Side-chain changes in a nanobody against a nuclear transport factor 2 family protein

The target was a nuclear transport factor 2 family protein from Microbacterium.

Target sequence: MRVVVESLLAEQAALLRRGEVRALAARYSADAQIVHSGGVAAGRDEIEAVFAAQFAEGVVLESLNEVGRGDDCVNYRAVLTVGGARIAVAGTFVLRDGEIWRHTTIVTTDS

Starting nanobody, numbered sequentially rather than by an antibody scheme: DVQLQASGGGSVQAGGSLRLSCVASQNVSSLYVFGWYRQVPGSQRERVALIFWNVPILAGSVEGRFTISRDNAKNSIYLQMNNLKPEDSAVYYCRAYRKNSYWGQGTQVTVSS

The predicted pose of the binder on its target:
């Protein structure tokens, strides 16, 4: 399914809230990377594992908001909760050929 | 495949401390989520501590008493347990995620009153 900047975040949030792990990973290109505060997930198998771990550990998306948009990238802020802890992040999705090619995220507040 | 080896359990009086260690066969900096779980016979494993995106998260029952950390140079994940209570007695397991979920062997912690 083609990913476009206009609906990227809304679709991502919906899939995250439903725990649609395979569908989330399918939005990423075969050579995609999620670069996060703890390391890198490279390729669809590792990216699927990231989302599977989030779902298995009860990570809940509280909010996901756009803070900037280019032709093929979206900057966002999000709040996640897990085990009573609140995790605030900022990040970017970069699209290529209708897929997420690079996805960066950084923890921005206390846990 | 990631292999995890947990150690550091033992017997201690209430109020005491123990440090659990979990050594990974692969670079822990590539692990996405890792944590410590515990289980008493007849119950499901419960999460005690988790590191998610490099953020430590503690269960409410152990917050302020336990600390989770990792040492990338030693490929190790630690659980420092202070002010131990009899209700902390359990078999403790470490867990890590990469392509799959991996469990370490359990290590027994026994806290006597």
């Amino acid at each position: 399914m083609r990913v476009v900047v206009e609906s990227l975040l809304a679709e991502q949030a919906a899939l995250l809230r439903r725990g649609e792990v395979r569908a989330l990973a399918a939005r990423y290109s075969a050579d995609a990377q999620i670069v996060h505060s703890g390391g890198v997930a490279a390729g669809r198998d590792e990216i699927e594992a990231v989302f599977a771990a989030q779902f298995a550990e009860g990570v809940v998306l509280e909010s996901l908001n756009e803070v900037g948009r280019g032709d093929d990238c979206v900057n966002y802020r999000a709040v996640l909760t897990v085990g009573g802890a609140r995790i605030a992040v900022a990040g970017t999705f970069v699209l290529r050929d209708g897929e997420i090619w690079r996805h960066t995220t950084i923890v921005t507040t206390d846990s | 495949d990631v292999q995890l080896q947990a150690s550091g359990g033992g017997s201690v009086q209430a109020g005491g401390s123990l440090r659990l260690s979990c050594v990974a066969s692969q670079n822990v900096s590539s692990l996405y989520v890792f944590g410590w779980y515990r289980q008493v016979p007849g119950s499901q494993r419960e999460r005690v501590a988790l590191i998610f995106w490099n953020v430590p998260i503690l269960a409410g029952s152990v917050e302020g008493r336990f600390t989770i950390s990792r040492d990338n140079a030693k490929n190790s994940i630690y659980l420092q347990m202070n002010n131990l209570k009899p209700e902390d007695s359990a078999v403790y397991y470490c867990r890590a995620y990469r392509k799959n979920s991996y469990w370490g062997q359990g290590t027994q912690v026994t806290v006597s009153s």

All structures and binding outcomes here were computed predictions, and none was measured experimentally.

(1) The changes examined first were Leu31→Phe/Tyr32→Asn/Val33→Met/Trp53→Met: predicted binding improved. In CDR1, Met33 kept valine's contact with target Ala53 and also reached Gln54 and Glu57. Asn32 retained target Val50 but gave up Ala41 and a hydrogen bond to Glu46, while Phe31 only grazed target Gly38. In CDR2, Met53 exchanged target His36 and Val50 for Val89, Thr105 and Val107. Flexible methionines plausibly fitted these surfaces better, although no single change could be credited. This variant became the current lead.

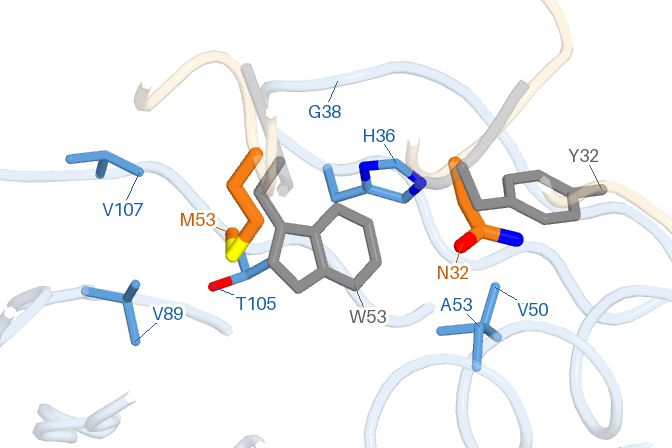
Trp53→Met and Tyr32→Asn near target His36, Val50, Val89, Thr105 and Val107, with old side chains gray, new ones orange and target residues blue. The close-ups each come from a single predicted structure, whose polar contacts are dashed; only those that persist from model to model count as bonds in the text.

(2) When Ser30→Pro/Phe31→Val/Leu50→Tyr/Tyr97→Phe was introduced into the current lead, predicted binding declined sharply. Pro30 gained a backbone hydrogen bond to target His36, which Val31 brushed. Target Glu57, however, lost its packing with binder Leu50, its hydrogen bond from Tyr97 and the bond from Arg47 to its backbone, and Tyr50 lay against target Val82 instead. The losses around this glutamate may have outweighed the gains.

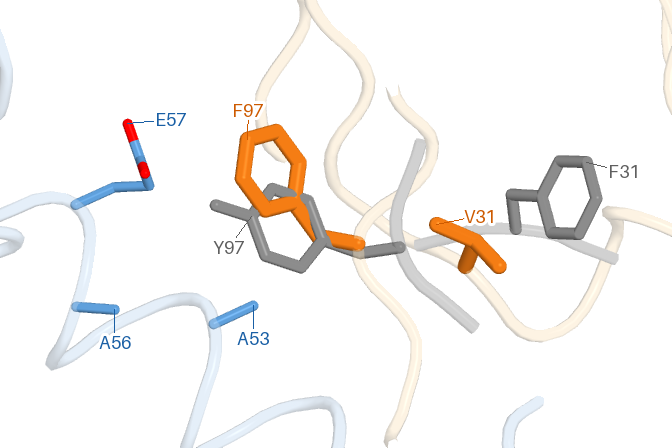
Tyr97→Phe and Phe31→Val, with target Ala53, Ala56 and Glu57.

(3) In summary, Asn32→Arg was predicted to be roughly neutral. The longer side chain kept target Val50 and added packing against His36 and Ala41. The extra contact brought no clear benefit, perhaps because partly burying a charge offset it, and Asn32 was retained.

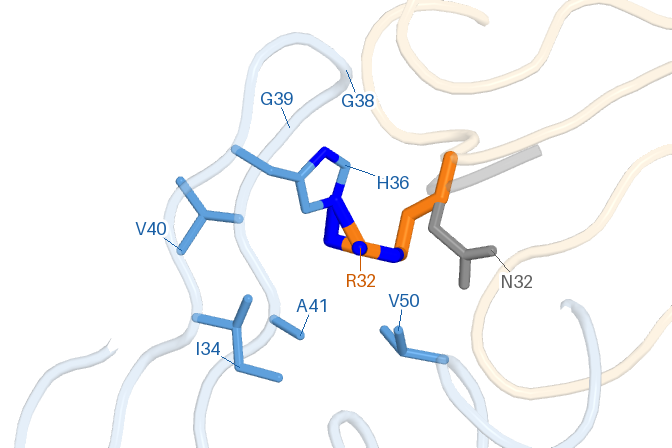
Asn32→Arg, with target His36, Ala41 and Val50.

(4) For Met33→Lys, the model expected binding to fall steeply. Met33 had rested on Ala53, Gln54 and Glu57 of a target helix, whereas the variant could not be placed reliably. Lysine might have seemed a good partner for the glutamate, but the result suggested that this position needed uncharged packing.

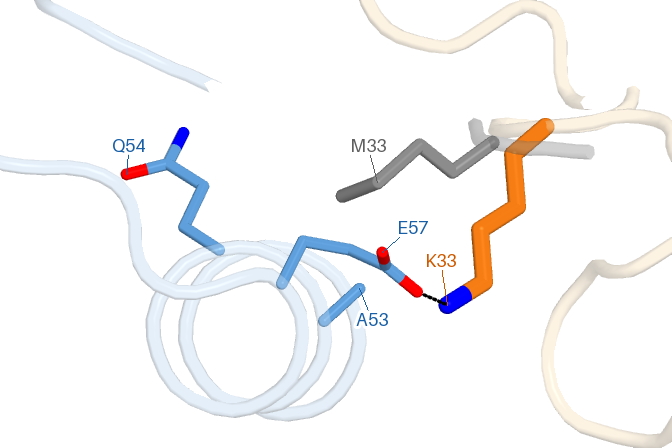
Met33→Lys, with target Ala53, Gln54 and Glu57.

(5) The change considered next was Tyr97→Val, in CDR3: predicted binding held about level. Valine lost the packing and hydrogen bond with target Glu57, kept Ala53 and added Ala49. Binder Asn32 meanwhile gained hydrogen bonds to target His36 and the Val40 backbone, although binder Met33 and Asn54 lost contacts. Gains and losses apparently balanced, and the current lead kept Tyr97.

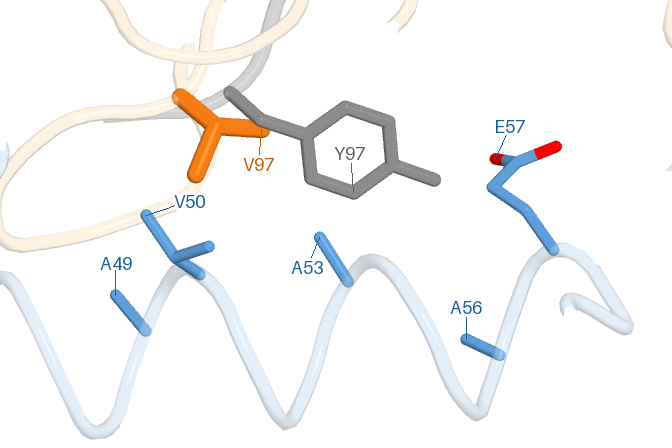
Tyr97→Val, with target Ala49, Ala53 and Glu57.

(6) With Met53→Glu/Pro56→Ile/Lys99→Arg introduced, modelled binding declined. Glu53 left the largely nonpolar target patch of Val89, Thr105 and Val107 for His36 and Ser37, as might be expected of a charged group. Position 56 made no lasting contact either way. Arg99 traded packing on target Glu46 for salt bridges to Asp45 and Glu48, but binder Tyr37, Arg47 and Leu50 lost interactions with target Glu57. The new bridges seemingly did not cover the losses.

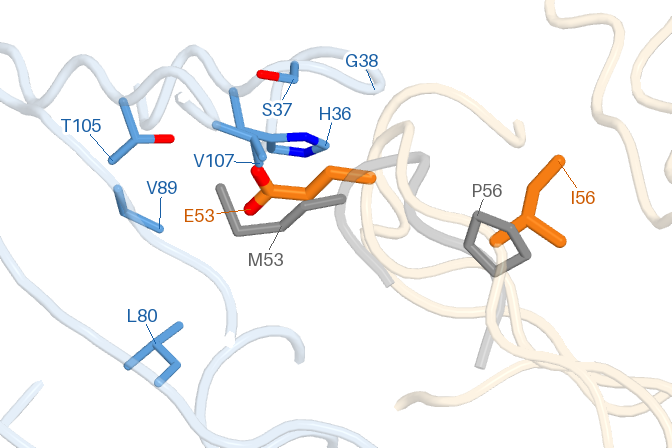
Met53→Glu and Pro56→Ile, with target His36, Ser37, Val89 and Val107.

(7) Leu50→Asn amounted to a large predicted setback. In CDR2, leucine's packing against target Glu57 gave way to a hydrogen bond, while binder Arg47 and Asn54 lost their bonds to the target backbone at Glu57 and Ser37. A nonpolar neighbor may have seated the glutamate better than another polar partner could.

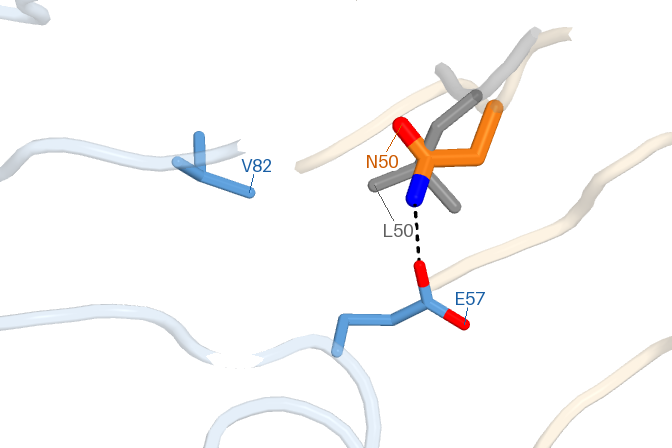
Leu50→Asn, with target Glu57 and Val82.

(8) For Phe52→Tyr/Arg95→Phe/Tyr97→Phe, binding was expected to fall substantially. Phe52 had nestled among target Gln54, Val59, Leu80 and Ile87; tyrosine added a hydrogen bond to Gln54 but lost Leu80. The CDR3 changes removed the salt bridge from Arg95 and the hydrogen bond from Tyr97 to target Glu57. Either depriving that carboxylate of partners or adding a hydroxyl to a mostly hydrophobic site could have contributed.

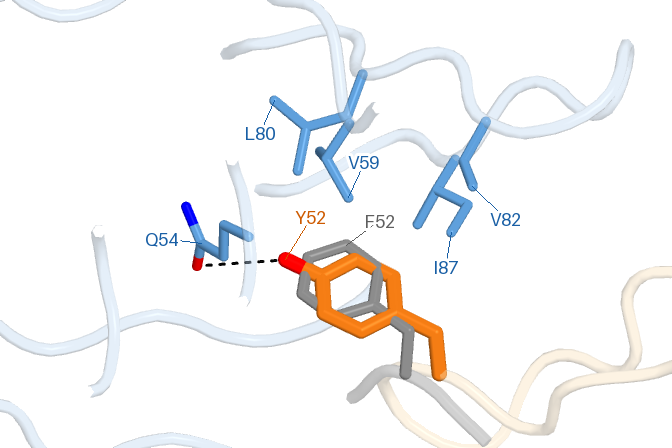
Phe52→Tyr, with target Gln54, Val59, Leu80 and Ile87.

(9) The next combination was Asn32→Tyr/Phe52→Lys/Arg98→Tyr: predicted binding worsened greatly. Asn32 had contacted target Val50, and Arg98 had only skimmed target Glu46 and Ala49. No dependable arrangement emerged for the variant, so new contacts could not be assessed. Placing a charge in the hydrophobic surroundings of binder Phe52 was a plausible cause, though not an isolated one.

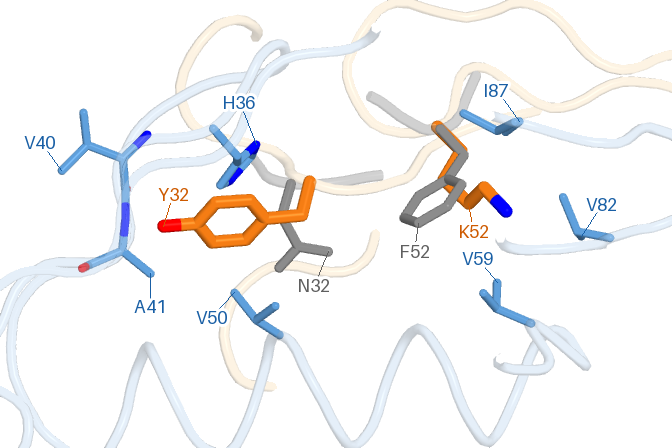
Phe52→Lys and Asn32→Tyr in superimposed binders, with target His36, Val50, Val59 and Ile87.

(10) When Ser29→Phe/Phe34→Met/Leu58→Tyr entered the current lead, predicted binding improved. Phe29, like serine before it, only grazed target Gly38. Position 34 still made no stable contact, and Tyr58 came just within reach of target Gly83. These marginal contacts did not explain the gain, which may have been indirect: binder Phe31 acquired a backbone hydrogen bond to target His36 and binder Lys99 met target Asp45, although the bond from binder Asn54 to target Ser37 disappeared. All three changes were carried forward.

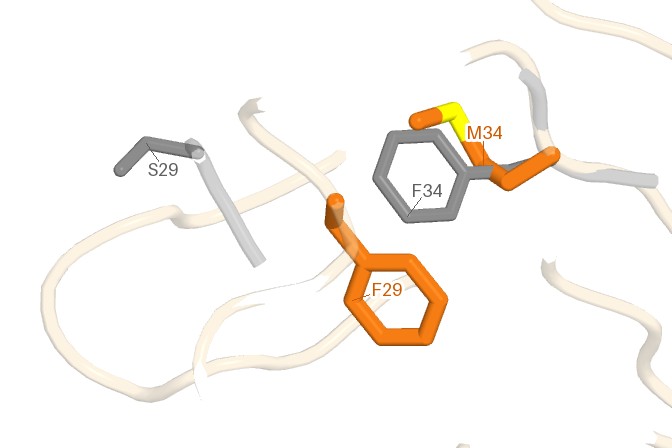
Ser29→Phe and Phe34→Met in superimposed binders, with no target residue near enough to be drawn.

(11) The predicted result of Phe31→Asp was a setback. Phenylalanine had leaned on target Glu46 and bonded through its backbone to His36, whereas aspartate only brushed target His36 and Gly38. Repulsion from the glutamate was a likely factor, and a new backbone hydrogen bond between binder Ser30 and target Gly39 did not compensate.

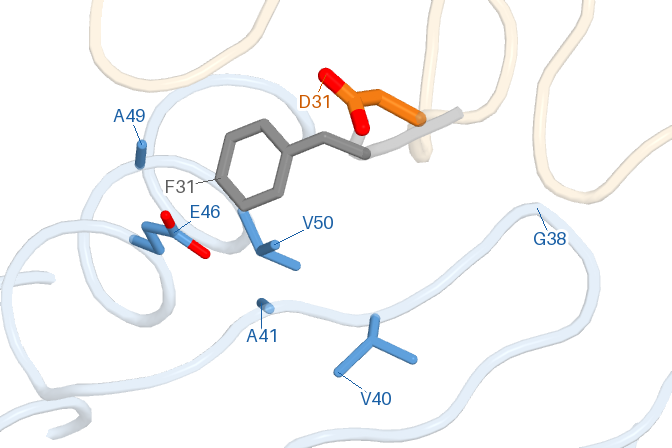
Phe31→Asp, with target Gly38, Ala41 and Glu46.

(12) For Tyr97→Ala, the model expected a large drop in binding. Alanine kept target Ala53 but lost Glu57. Binder Arg98 also lost its salt bridge to target Glu46, and binder Phe31 its bond to target His36, despite a new bridge from binder Lys99 to target Glu48. Since valine had been tolerated in an earlier lead, the missing tyrosine hydrogen bond was probably not the whole explanation.

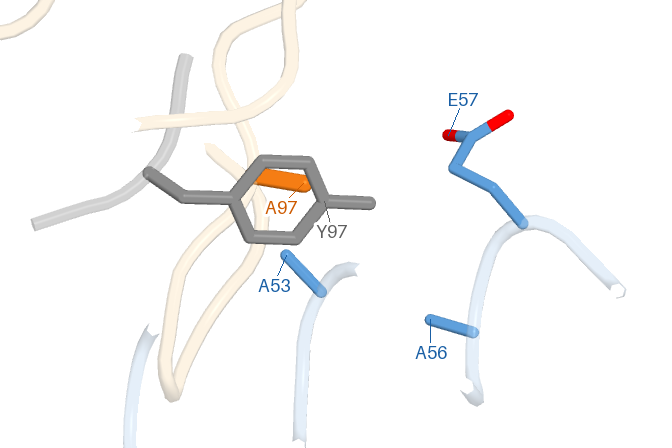
Tyr97→Ala, with target Ala53, Ala56 and Glu57.

(13) At the same position came Tyr97→Met: computed binding worsened markedly. Methionine likewise held only target Ala53, and the same interactions of binder Phe31 and Arg98 vanished, although binder Asn32 gained a bond to target His36. Greater length thus offered no rescue. Valine's additional contact with target Ala49 may have distinguished it, but so may its different sequence background.

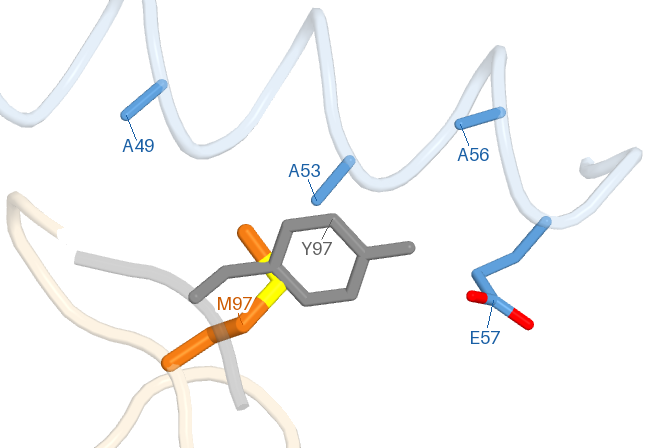
Tyr97→Met, with target Ala49, Ala53 and Glu57.

(14) On introduction of Ile57→Trp, predicted binding declined severely. This CDR2 isoleucine had packed against target Val82 and Ala85. Tryptophan kept Ala85 and added Gly83, but replaced the Val82 packing with a hydrogen bond to that residue's backbone. Binder Phe31 also lost its bond to target His36, suggesting that the bulky ring disturbed the wider fit.

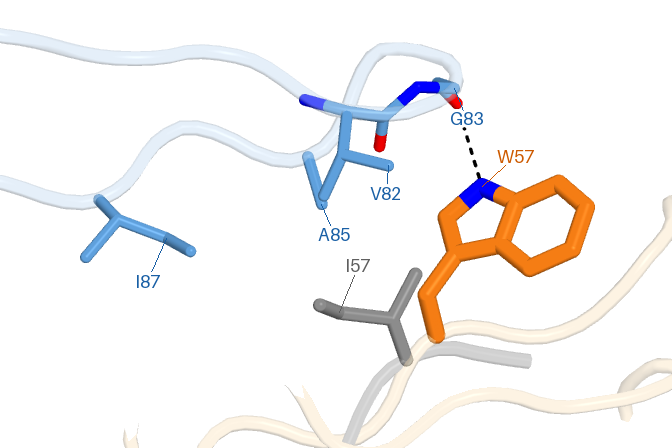
Ile57→Trp, with target Val82, Gly83 and Ala85.

(15) Taken together, Phe31→Leu/Phe52→Tyr/Met53→Lys/Arg98→Lys was a major predicted setback. The variant had no trustworthy placement from which to read contacts. In the current lead, Phe31 and Arg98 engaged target Glu46, while Phe52 and Met53 covered mostly nonpolar surfaces. Adding a hydroxyl and a charge against those surfaces may have been costly, but the four changes could not be separated.

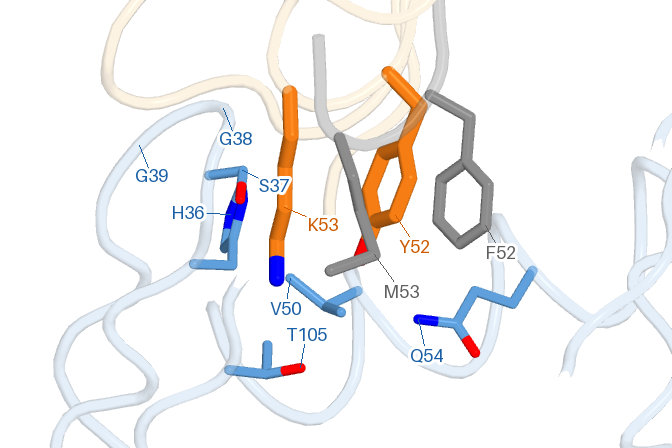
Phe52→Tyr and Met53→Lys in superimposed binders, with target His36, Val50, Gln54 and Thr105.

(16) For Ser30→Ala/Phe52→Tyr/Tyr58→Lys, binding was expected to fall sharply. Ala30 gained a backbone hydrogen bond with target Val40, and Tyr52 bonded to target Gln54 while exchanging Val59 for Val82. Lys58 made no persistent contact. Elsewhere, binder Phe31 and Arg47 lost hydrogen bonds, and binder Met53 lost target Val89. Every variant containing Tyr52 had fared badly, which cast suspicion on the hydroxyl, although it was never tested alone.

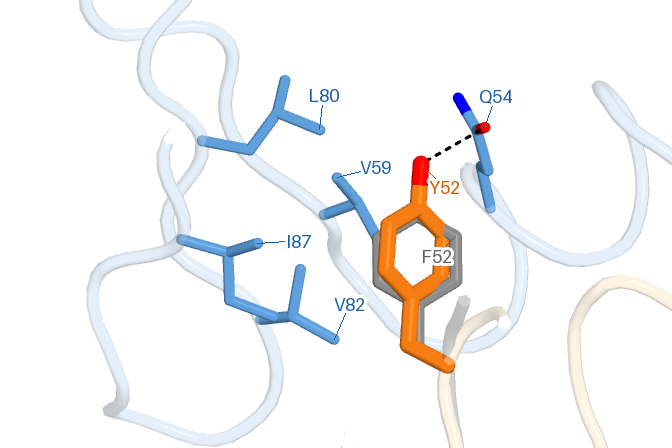
Phe52→Tyr, with target Gln54, Val59, Val82 and Ile87.

(17) Another combination was Phe31→Trp/Phe52→Asn/Arg95→Tyr/Arg98→Tyr: modelled binding became far weaker. The complex was too uncertain to assign new contacts. The changes removed the aromatic ring at binder position 52 and the arginines that bridged to target Glu57 and Glu46, so hydrophobic packing and charge pairing probably both suffered.

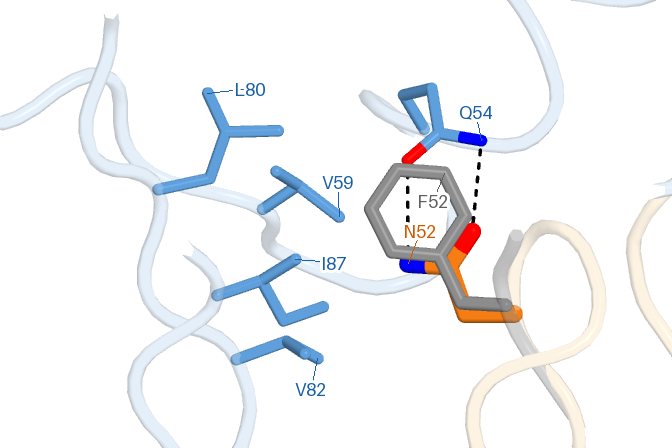
Phe52→Asn, with target Gln54, Val59, Leu80 and Ile87.

(18) When Phe31→Ile was introduced, predicted binding improved. Isoleucine preserved the backbone hydrogen bond to target His36 and the contact with Glu46, and added packing against Ala41. Its compact, branched shape apparently suited this surface better than the ring, even though binder Tyr97 ceased to pack against target Glu57. This variant became the current lead.

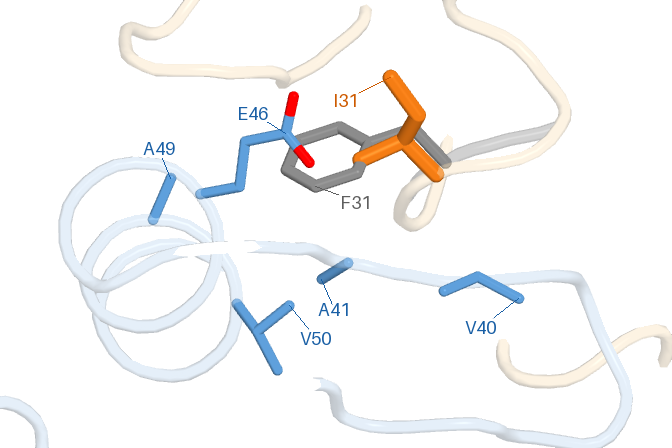
Phe31→Ile, with target Val40, Ala41 and Glu46.

(19) In summary, Ser30→Glu/Val55→Asp/Ile57→Gln/Arg98→His was a large predicted setback. No reliable bound structure was obtained. Previously, Val55 had covered target Ile87 and Val107, and Ile57 had covered target Val82, Gly83 and Ala85, surfaces unlikely to favor polar replacements. Ser30 had bonded to the target backbone at Val40. Adding acids while removing the Arg98 salt bridge to target Glu46 may also have suited this acidic site poorly.

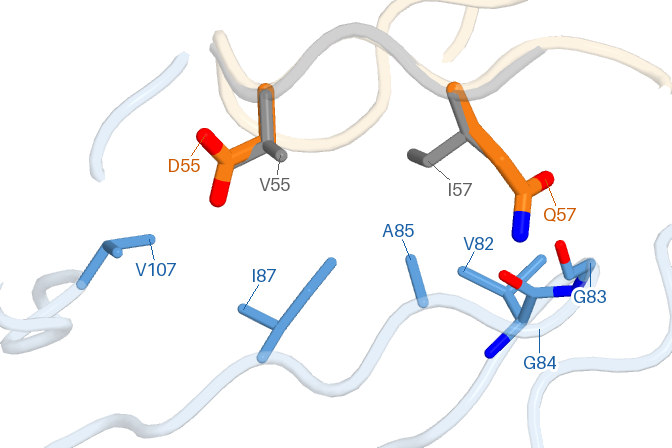
Ile57→Gln and Val55→Asp in superimposed binders, with target Val82, Ala85, Ile87 and Val107.

The best design overall was variant 18, which had a confidently modelled interface and was predicted to bind far better than the starting nanobody. It carried Ser29→Phe/Leu31→Ile/Tyr32→Asn/Val33→Met/Phe34→Met/Trp53→Met/Leu58→Tyr.

Final sequence: DVQLQASGGGSVQAGGSLRLSCVASQNVFSINMMGWYRQVPGSQRERVALIFMNVPIYAGSVEGRFTISRDNAKNSIYLQMNNLKPEDSAVYYCRAYRKNSYWGQGTQVTVSS

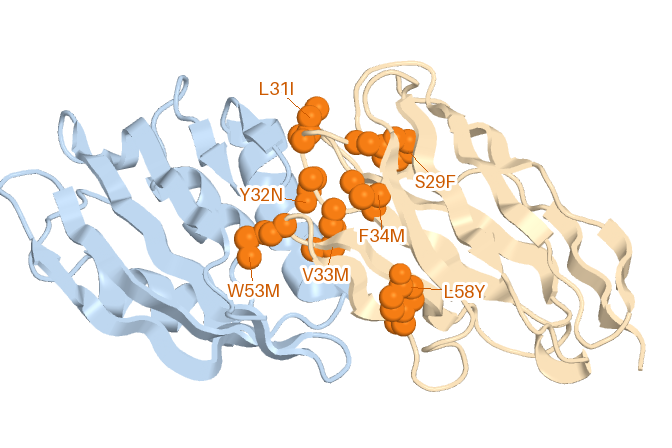
The whole final complex, with the target pale blue, the binder pale orange and side chains that differ from the start as orange spheres.

The predictions favored a binder with a hydrophobic CDR2 face: Phe52 against target Val59, Leu80 and Ile87, Met53 against target Val89, Thr105 and Val107, and Val55 and Ile57 on the adjoining nonpolar surface. They also favored surrounding target Glu57 with salt bridges from binder Arg47 and Arg95, hydrogen bonds from Tyr37 and Tyr97, and uncharged packing from Met33 and Leu50. Two of these partners, Tyr37 and Arg47, came from the framework. Near target Ala41 and Glu46, the preferred binder offered a branched, nonpolar Ile31 and a positive Arg98, while position 32 accepted asparagine or arginine.

Single changes argued against giving the binder aspartate at 31, lysine at 33, asparagine at 50, tryptophan at 57, or alanine or methionine at 97. Combined changes argued, less directly, against polar or charged side chains at 52, 53 and 55 and against removing the CDR3 arginines. Across the series, the predictions generally favored preserving close nonpolar packing and the network around target Glu57 over trading them for new hydrogen bonds or salt bridges.